The binder covers a patch of the regulator of nucleoside diphosphate kinase from Myxococcota where helices, strands and loops meet, mixing greasy side chains with charged ones. All structures and outcomes here are computed predictions, untested by experiment.

Target sequence, possibly one domain of the protein: MSRNPRILISPSDLDSLQRLLDQQDAGRDALFAERLDQELARAEVVEPLPPGVVAMNSTVVFEDETGMRRQLKLCYPREARTGADCVSVLAPIGSALLGLSEGQRIEWEVPGGKRRLHVLAVSAPPGLAEQPAA

Starting binder, an 82-residue minibinder: SNYKDLTLEEMLKLIEEGKTDEVINYFIKKLGTTEEEAKEIAKELKEDPEPYFLLGKIYIDYMDFDNGDKYLEMAKKLAENN

Folding the sequences together gives this model.
């Protein structure tokens, strides 16, 4: 964690995510909840959140290690269960994306080793007409 | 009821590896189905997109995008055939 910069988060997302984390009991989500809790504890809280920063319900276009572009929406766990393009903030991919800015590259440790992501574009939460181009 | 059960992920891996007979035998031996019932259940698992969708989502969650794409594409193809 000392290699990654502090994430940016709005006060409202911080409050909502802290409530989510308080609800986690056990199992896989509880394991990843601890990692997210550590990131939130060191996060830089800003209001308003700058454009291009990944927030809850943002759609993120990123490039994976293979150079393939992917588009995912950062969701709460319940919404992530049903959408092929949604990921839970409690999953490694969701925790890795939260609070990043357009253009940022990160490394994230998962059970299979280190993964790398490159954020290309971030769109505003739902209520906007279209996703910005990369 | 106290038998060690195959998980959905384990059953789907066996089917993908061409070992559907092991899943059929699991249903017969552990659950007491007829052979015909076990074959129909295994066919439904193979044709049902939901288990493949779930597995693909898990791989995406762990940033294993190659396997995630593989299983999500399988789920999509199965859904389109219906």
């Amino acid at each position: 964690m000392s290699r990654n910069p502090r994430i940016l988060i709005s006060p409202s997302d911080l409050d909502s995510l802290q409530r989510l984390l308080d609800q986690q009991d056990a199992g896989r989500d509880a394991l990843f909840a601890e990692r997210l809790d550590q990131e939130l504890a060191r996060a830089e809280v800003v209001e308003p959140l700058p454009p291009g920063v990944v927030a809850m319900n943002s759609t993120v276009v990123f490039e994976d290690e293979t150079g393939m572009r992917r588009q995912l929406k950062l969701c709460y766990p319940r919404e992530a269960r049903t959408g092929a393009d949604c990921v839970s903030v409690l999953a490694p991919i969701g925790s890795a994306l939260l609070g990043l800015s357009e253009g940022q590259r990160i490394e994230w440790e998962v059970p299979g080793g280190k993964r790398r992501l490159h954020v290309l574009a971030v769109s505003a939460p739902p209520g906007l007409a279209e996703q910005p181009a990369a | 009821s106290n038998y060690k059960d195959l998980t959905l992920e384990e059953m789907l891996k066996l089917i993908e590896e061409g070992k559907t007979d092991e899943v059929i035998n699991y249903f017969i031996k552990k659950l007491g189905t007829t052979e015909e019932e076990a074959k129909e259940i295994a066919k439904e698992l193979k044709e049902d997109p939901e288990p493949y969708f779930l597995l693909g989502k898990i791989y995406i969650d762990y940033m294993d995008f190659d396997n995630g794409d593989k299983y999500l594409e399988m789920a999509k193809k199965l859904a389109e055939n219906n």

Each trial mutates the incumbent, the best design so far. The starting binder has no reliably predicted position on the target, so it has no contacts we can trust.

## Trial 1

Q: D61->M in binder helix 4 and F65->D in helix 5 trade an acid for a greasy chain and a ring for an acid. Does predicted binding improve over the incumbent?

A: No, it declines. The variant also lacks a dependable pose, so contacts cannot tell us why.

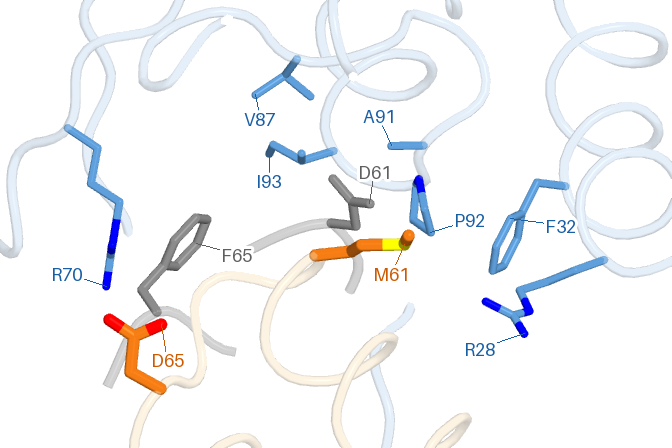
D61->M and F65->D near target R28, R70 and I93, with old side chains gray, new ones orange and target residues blue, as in all the close-ups. These views use one predicted model apiece and draw its polar contacts as dashes; the discussion ignores those that don't recur across predictions.

## Trial 2

Q: Before we order D61->Q and Y62->W in helix 4, together with F65->H, do they hurt binding?

A: Yes, predicted binding suffers. Removing a charge and swapping two rings leaves the binder's placement uncertain.

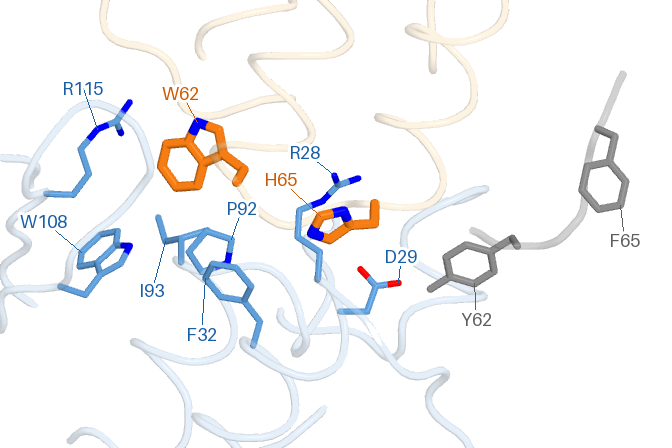
F65->H and Y62->W with target R28, P92, W108 and R115.

## Trial 3

Q: Suppose we make Y62->Q, F65->L and, in the loop between them, D64->N. Does the binder lose grip?

A: Yes, its modelled grip loosens. Two rings and a charge are gone, and no credible interface appears.

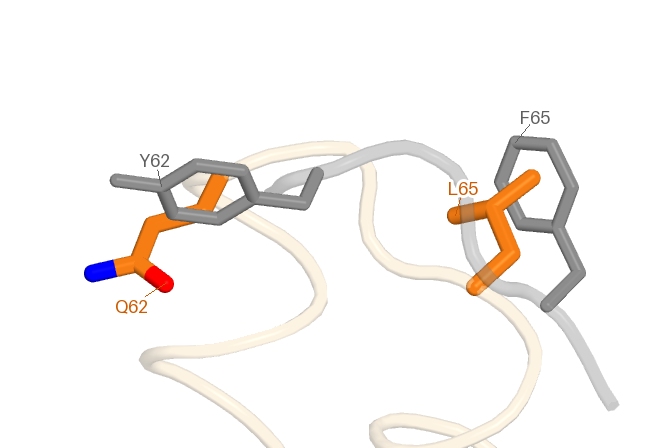
F65->L and Y62->Q, with no target residue near enough to draw.

## Trial 4

Q: Is binding gained or reduced with I58->L and D61->W in helix 4, plus F65->H?

A: Reduced, by prediction. Even with a large hydrophobic ring on helix 4, the binder finds no settled position.

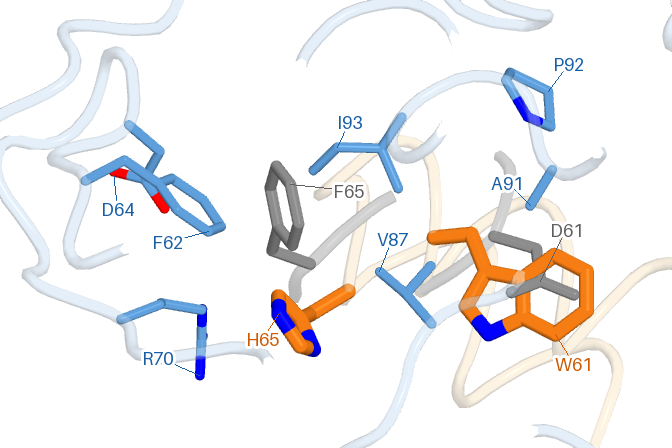
D61->W and F65->H with target F62, R70, P92 and I93.

## Trial 5

Q: D61->I and Y62->L make helix 4 greasier, while D64->E lengthens a loop acid. Would they hurt the grip?

A: No, binding is expected to hold about steady. Neither design docks convincingly, and the starting binder remains the incumbent.

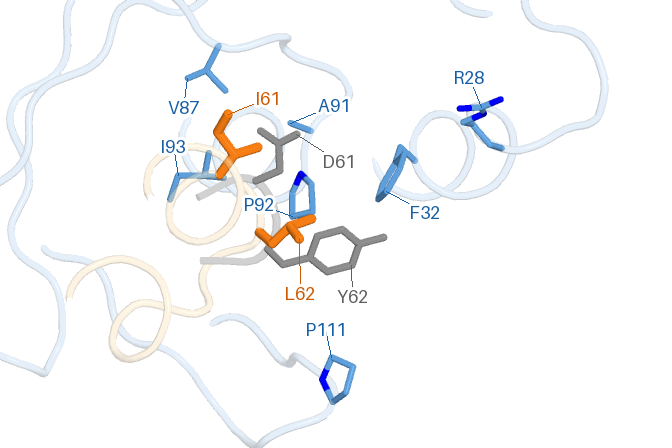
D61->I and Y62->L with target R28, F32, P92 and I93.

## Trial 6

Q: Do M63->N in the loop, and F65->L and D69->N in helix 5, make the binder less effective?

A: Yes, it is predicted to be less effective. With the pose still unresolved, we cannot apportion the loss.

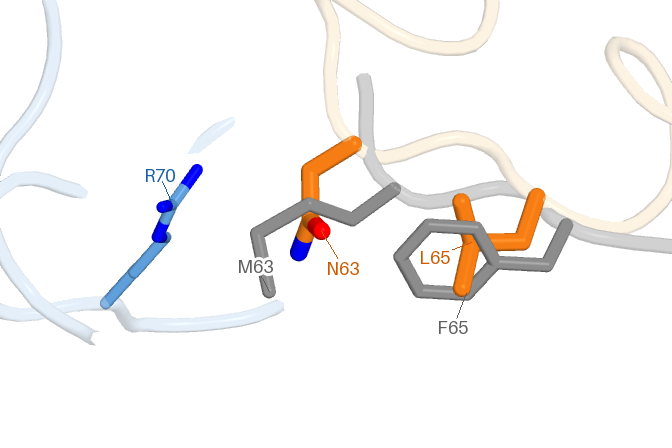
M63->N and F65->L with target R70.

## Trial 7

Q: Y62->R adds a positive charge, while F65->A and D69->G trim helix 5. Does binding improve?

A: No, computed binding declines, again without a trustworthy pose. Glycine tends to destabilize helices, but that is only one possible cause.

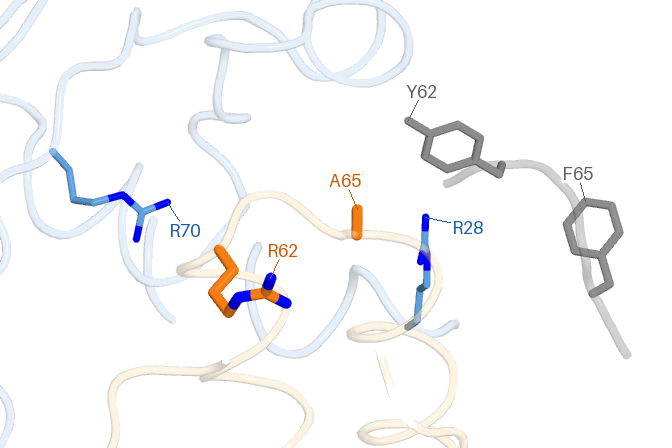
F65->A and Y62->R with target R28 and R70.

## Trial 8

Q: Y62->H and F65->H install two smaller, polar rings, and N67->D adds an acid to helix 5. Before they go on order, do they hurt binding?

A: No, they help greatly in the prediction, and all three carry forward in a new incumbent with a defined pose. Binder H62 rests against target P92 and makes a backbone hydrogen bond to R115. Binder H65 lies against target F62, M68 and R70, hydrogen bonding to that arginine. Binder D67 makes no lasting contact.

Histidine can both pack and hydrogen bond, which plausibly suits this mixed surface. Yet H65 brought no such pose in trials 2 and 4, and no mutation here is tested alone.

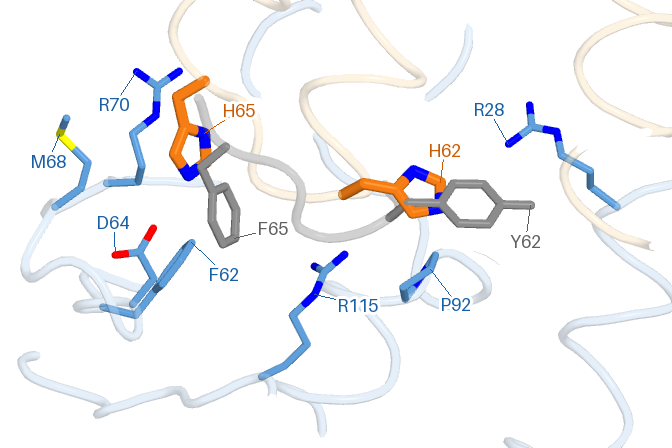
F65->H and Y62->H with target F62, M68, R70, P92 and R115.

## Trial 9

Q: In helix 4, binder F53 packs against target T82, and binder K57 hydrogen bonds to the backbone of target A80, G83 and C86. Would F53->P and K57->H loosen the grip?

A: Yes, the predicted grip loosens. P53 has no stable contact, and H57 only grazes target A80, R81 and G83. Histidine probably lacks lysine's reach and its ability to serve several backbone oxygens at once, while proline may also disturb the helix.

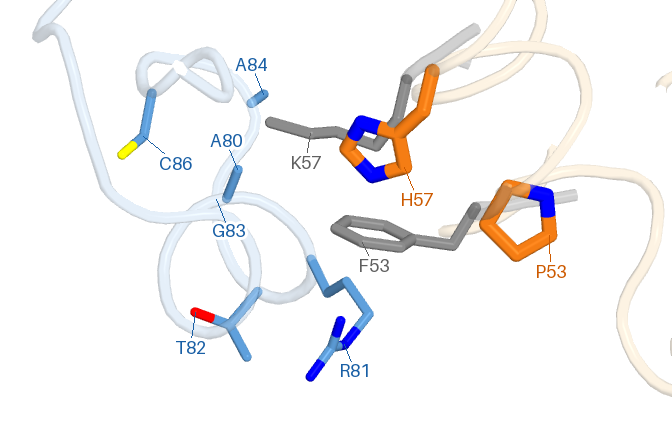
K57->H and F53->P with target A80, T82, G83 and C86.

## Trial 10

Q: Binder loop residue T33 brushes target P111, and E37 in helix 3 lies against target R28 and F32. Binder D61 touches target A91 and shares a backbone hydrogen bond with I93. Is binding gained or reduced with T33->V, E37->M and D61->N?

A: Sharply reduced in the model, and the reliable pose is lost. Removing two acids may weaken attraction to an arginine-rich site.

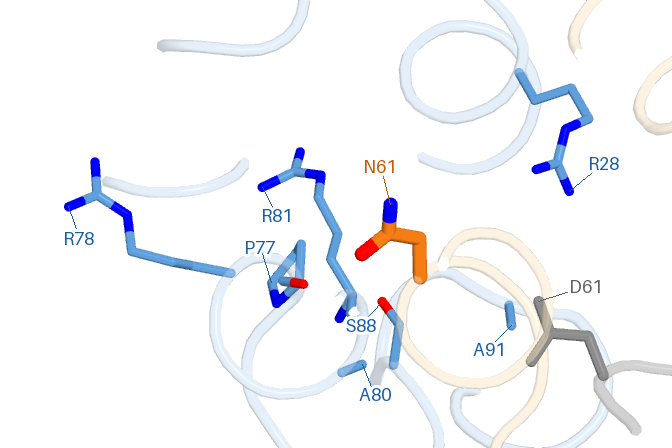
D61->N with target R28, R81 and A91.

## Trial 11

Q: Binder loop residue D48 has no regular target partner, while H62 meets target P92 and R115. Would D48->L and H62->Y hurt the grip?

A: Yes, they weaken predicted binding severely, leaving no dependable pose. Suspicion falls on the contact position: tyrosine, also present in the poorly placed starting binder, may fit less well beside target P92.

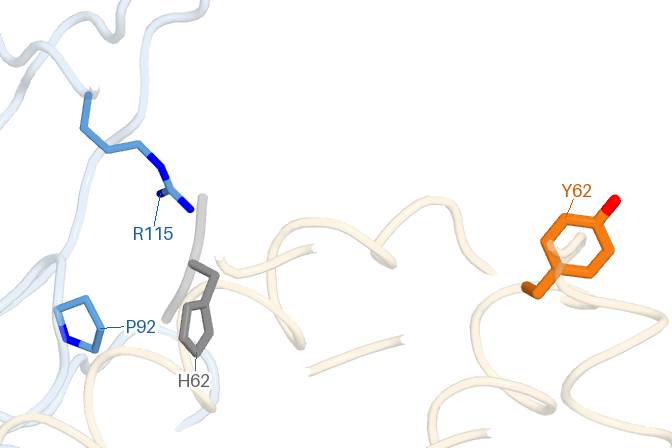
H62->Y with target P92 and R115.

## Trial 12

Q: Binder L31 in helix 2 makes a backbone hydrogen bond to target R115, and binder E37 leans on target R28 and F32. Do L31->M and E37->N make the binder less effective?

A: Yes, much less effective by prediction, and its placement becomes uncertain. Methionine can make the same backbone bond, so the loss of glutamate's length and charge is a likelier, though unproven, cause.

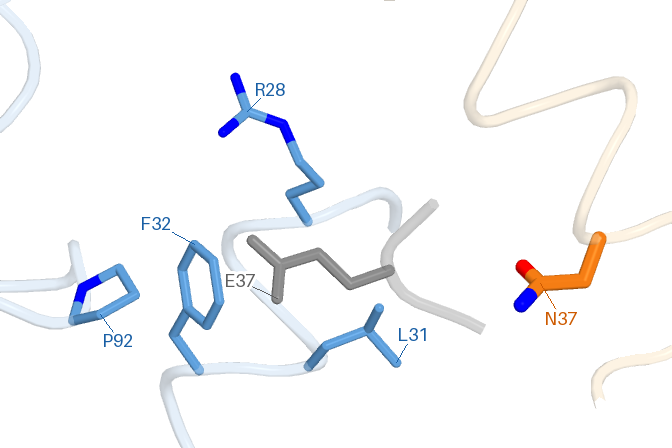
E37->N with target R28, L31 and F32.

## Trial 13

Q: Binder K57 bonds to the target backbone, H65 contacts target F62, M68 and R70, and binder D69 forms a salt bridge with R70. Do K57->F, H65->F and D69->E improve binding?

A: No, modelled binding falls steeply and no clear pose survives. A phenylalanine side chain cannot supply lysine's hydrogen bonds, which echoes trial 9, but either helix 5 mutation could contribute.

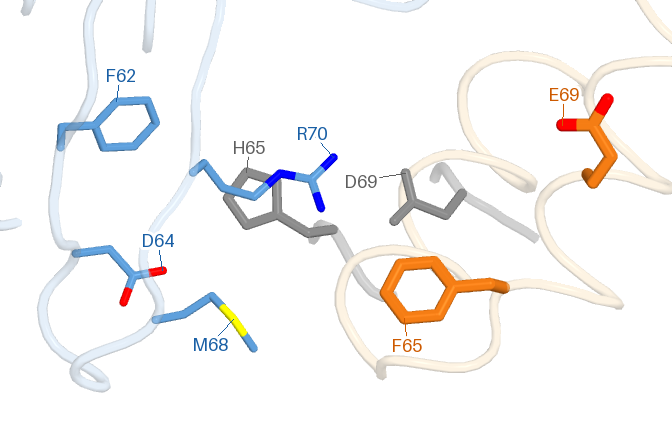
H65->F and D69->E with target F62, D64, M68 and R70.

## Trial 14

Q: In binder helix 3, E37 and I41 both pack against target R28, and E37 also touches F32. Would ordering E37->W and I41->V cost us binding?

A: Yes, predicted binding suffers badly, and the binder loses its defined position. A bulky ring and a shortened neighbour may spoil the fit around target R28. Every replacement of E37 has accompanied a large loss, though always alongside other mutations.

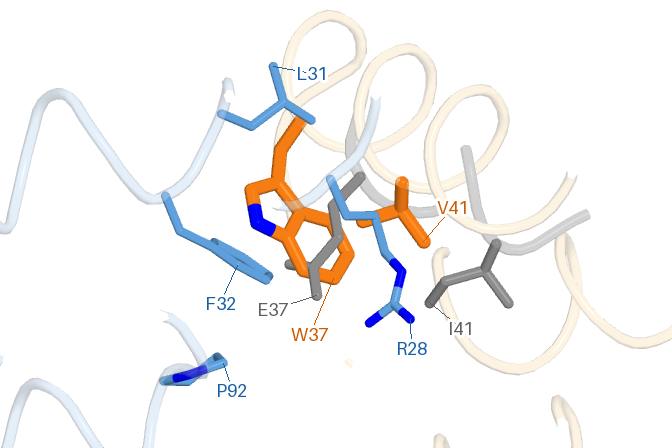
E37->W and I41->V with target R28, L31 and F32.

## Trial 15

Q: Binder E44 in helix 3 packs against target R28 and forms a salt bridge with it, while binder F53 covers target T82. Would E44->Y and F53->I lose grip?

A: Yes, the computed grip loosens drastically, with no convincing pose left. Tyrosine cannot replace the charge pairing, and isoleucine may cover T82 less well.

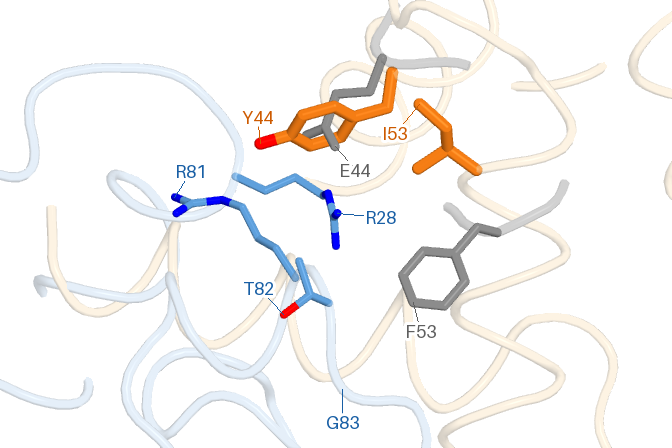
F53->I and E44->Y with target R28, R81 and T82.

## Trial 16

Q: Binder F53 sits on target T82, and H65 sits among target F62, M68 and R70. Is binding gained or reduced when F53->Y and H65->W enlarge both rings?

A: Greatly reduced, the model predicts, and the docking becomes unreliable. Tryptophan may be too bulky, or tyrosine's hydroxyl may be hard to accommodate. This pair cannot separate the two.

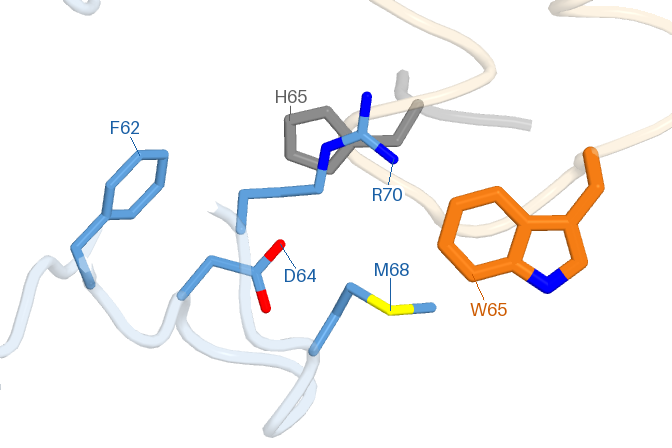
H65->W with target F62, D64, M68 and R70.

## Trial 17

Q: Binder D48 has no steady contact, while H65 packs against target F62, M68 and R70 and hydrogen bonds to R70. Would D48->L and H65->F hurt the grip?

A: No, they are predicted to improve it, and both are kept. Binder L48 still has no lasting target contact. Binder F65 gives up the hydrogen bond and the M68 contact, and packs against target F62, D64, R70 and I93. Elsewhere, binder F53 now also reaches target A84, and binder D61 gains a salt bridge with target R28.

A nonpolar ring plausibly suits the pocket beside target F62 and I93, although L48 could help indirectly. Both mutations appeared in earlier losses, which points toward their companions in trials 11 and 13 as the trouble.

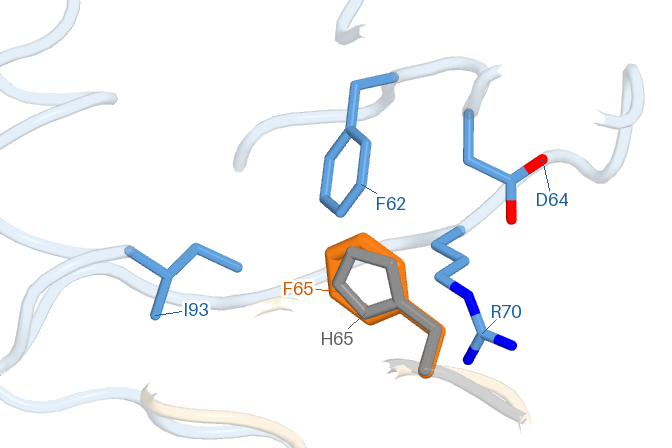
H65->F with target F62, D64, R70 and I93.

## What this target wants

The trial 17 design is the overall best, with a confidently modelled interface and far better predicted binding than the start.

Final binder: SNYKDLTLEEMLKLIEEGKTDEVINYFIKKLGTTEEEAKEIAKELKELPEPYFLLGKIYIDHMDFDDGDKYLEMAKKLAENN

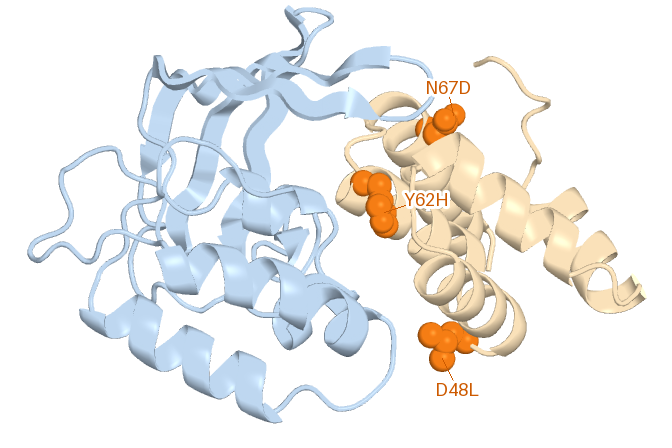
The final complex, with the target pale blue, the binder pale orange and side chains that differ from the start as orange spheres.

Only D48->L, Y62->H and N67->D distinguish it from the start. The original F65 is back, so that ring alone is not enough to secure the pose.

The predictions favor acids facing the target's arginines: binder E44 and D61 pair with R28, and binder D69 with R70. Binder E37, E40, I41 and I58 also pack around target R28, while E36 and E40 cover target L31. At binder position 57 they favor lysine, whose long, charged side chain bonds to the backbone of target A80, G83 and C86.

For packing, they favor binder F53 over target T82 and A84, the compact H62 against target P92, and binder M63 against target P92, I93 and W108. At binder position 65, phenylalanine appears to suit the pocket by target F62 and I93, with histidine also workable.

They argue against removing the acids around target R28, putting a ring at binder position 57, replacing F53, or using tyrosine at 62 or tryptophan at 65. Because every trial combines mutations, these preferences remain inferences about the individual positions.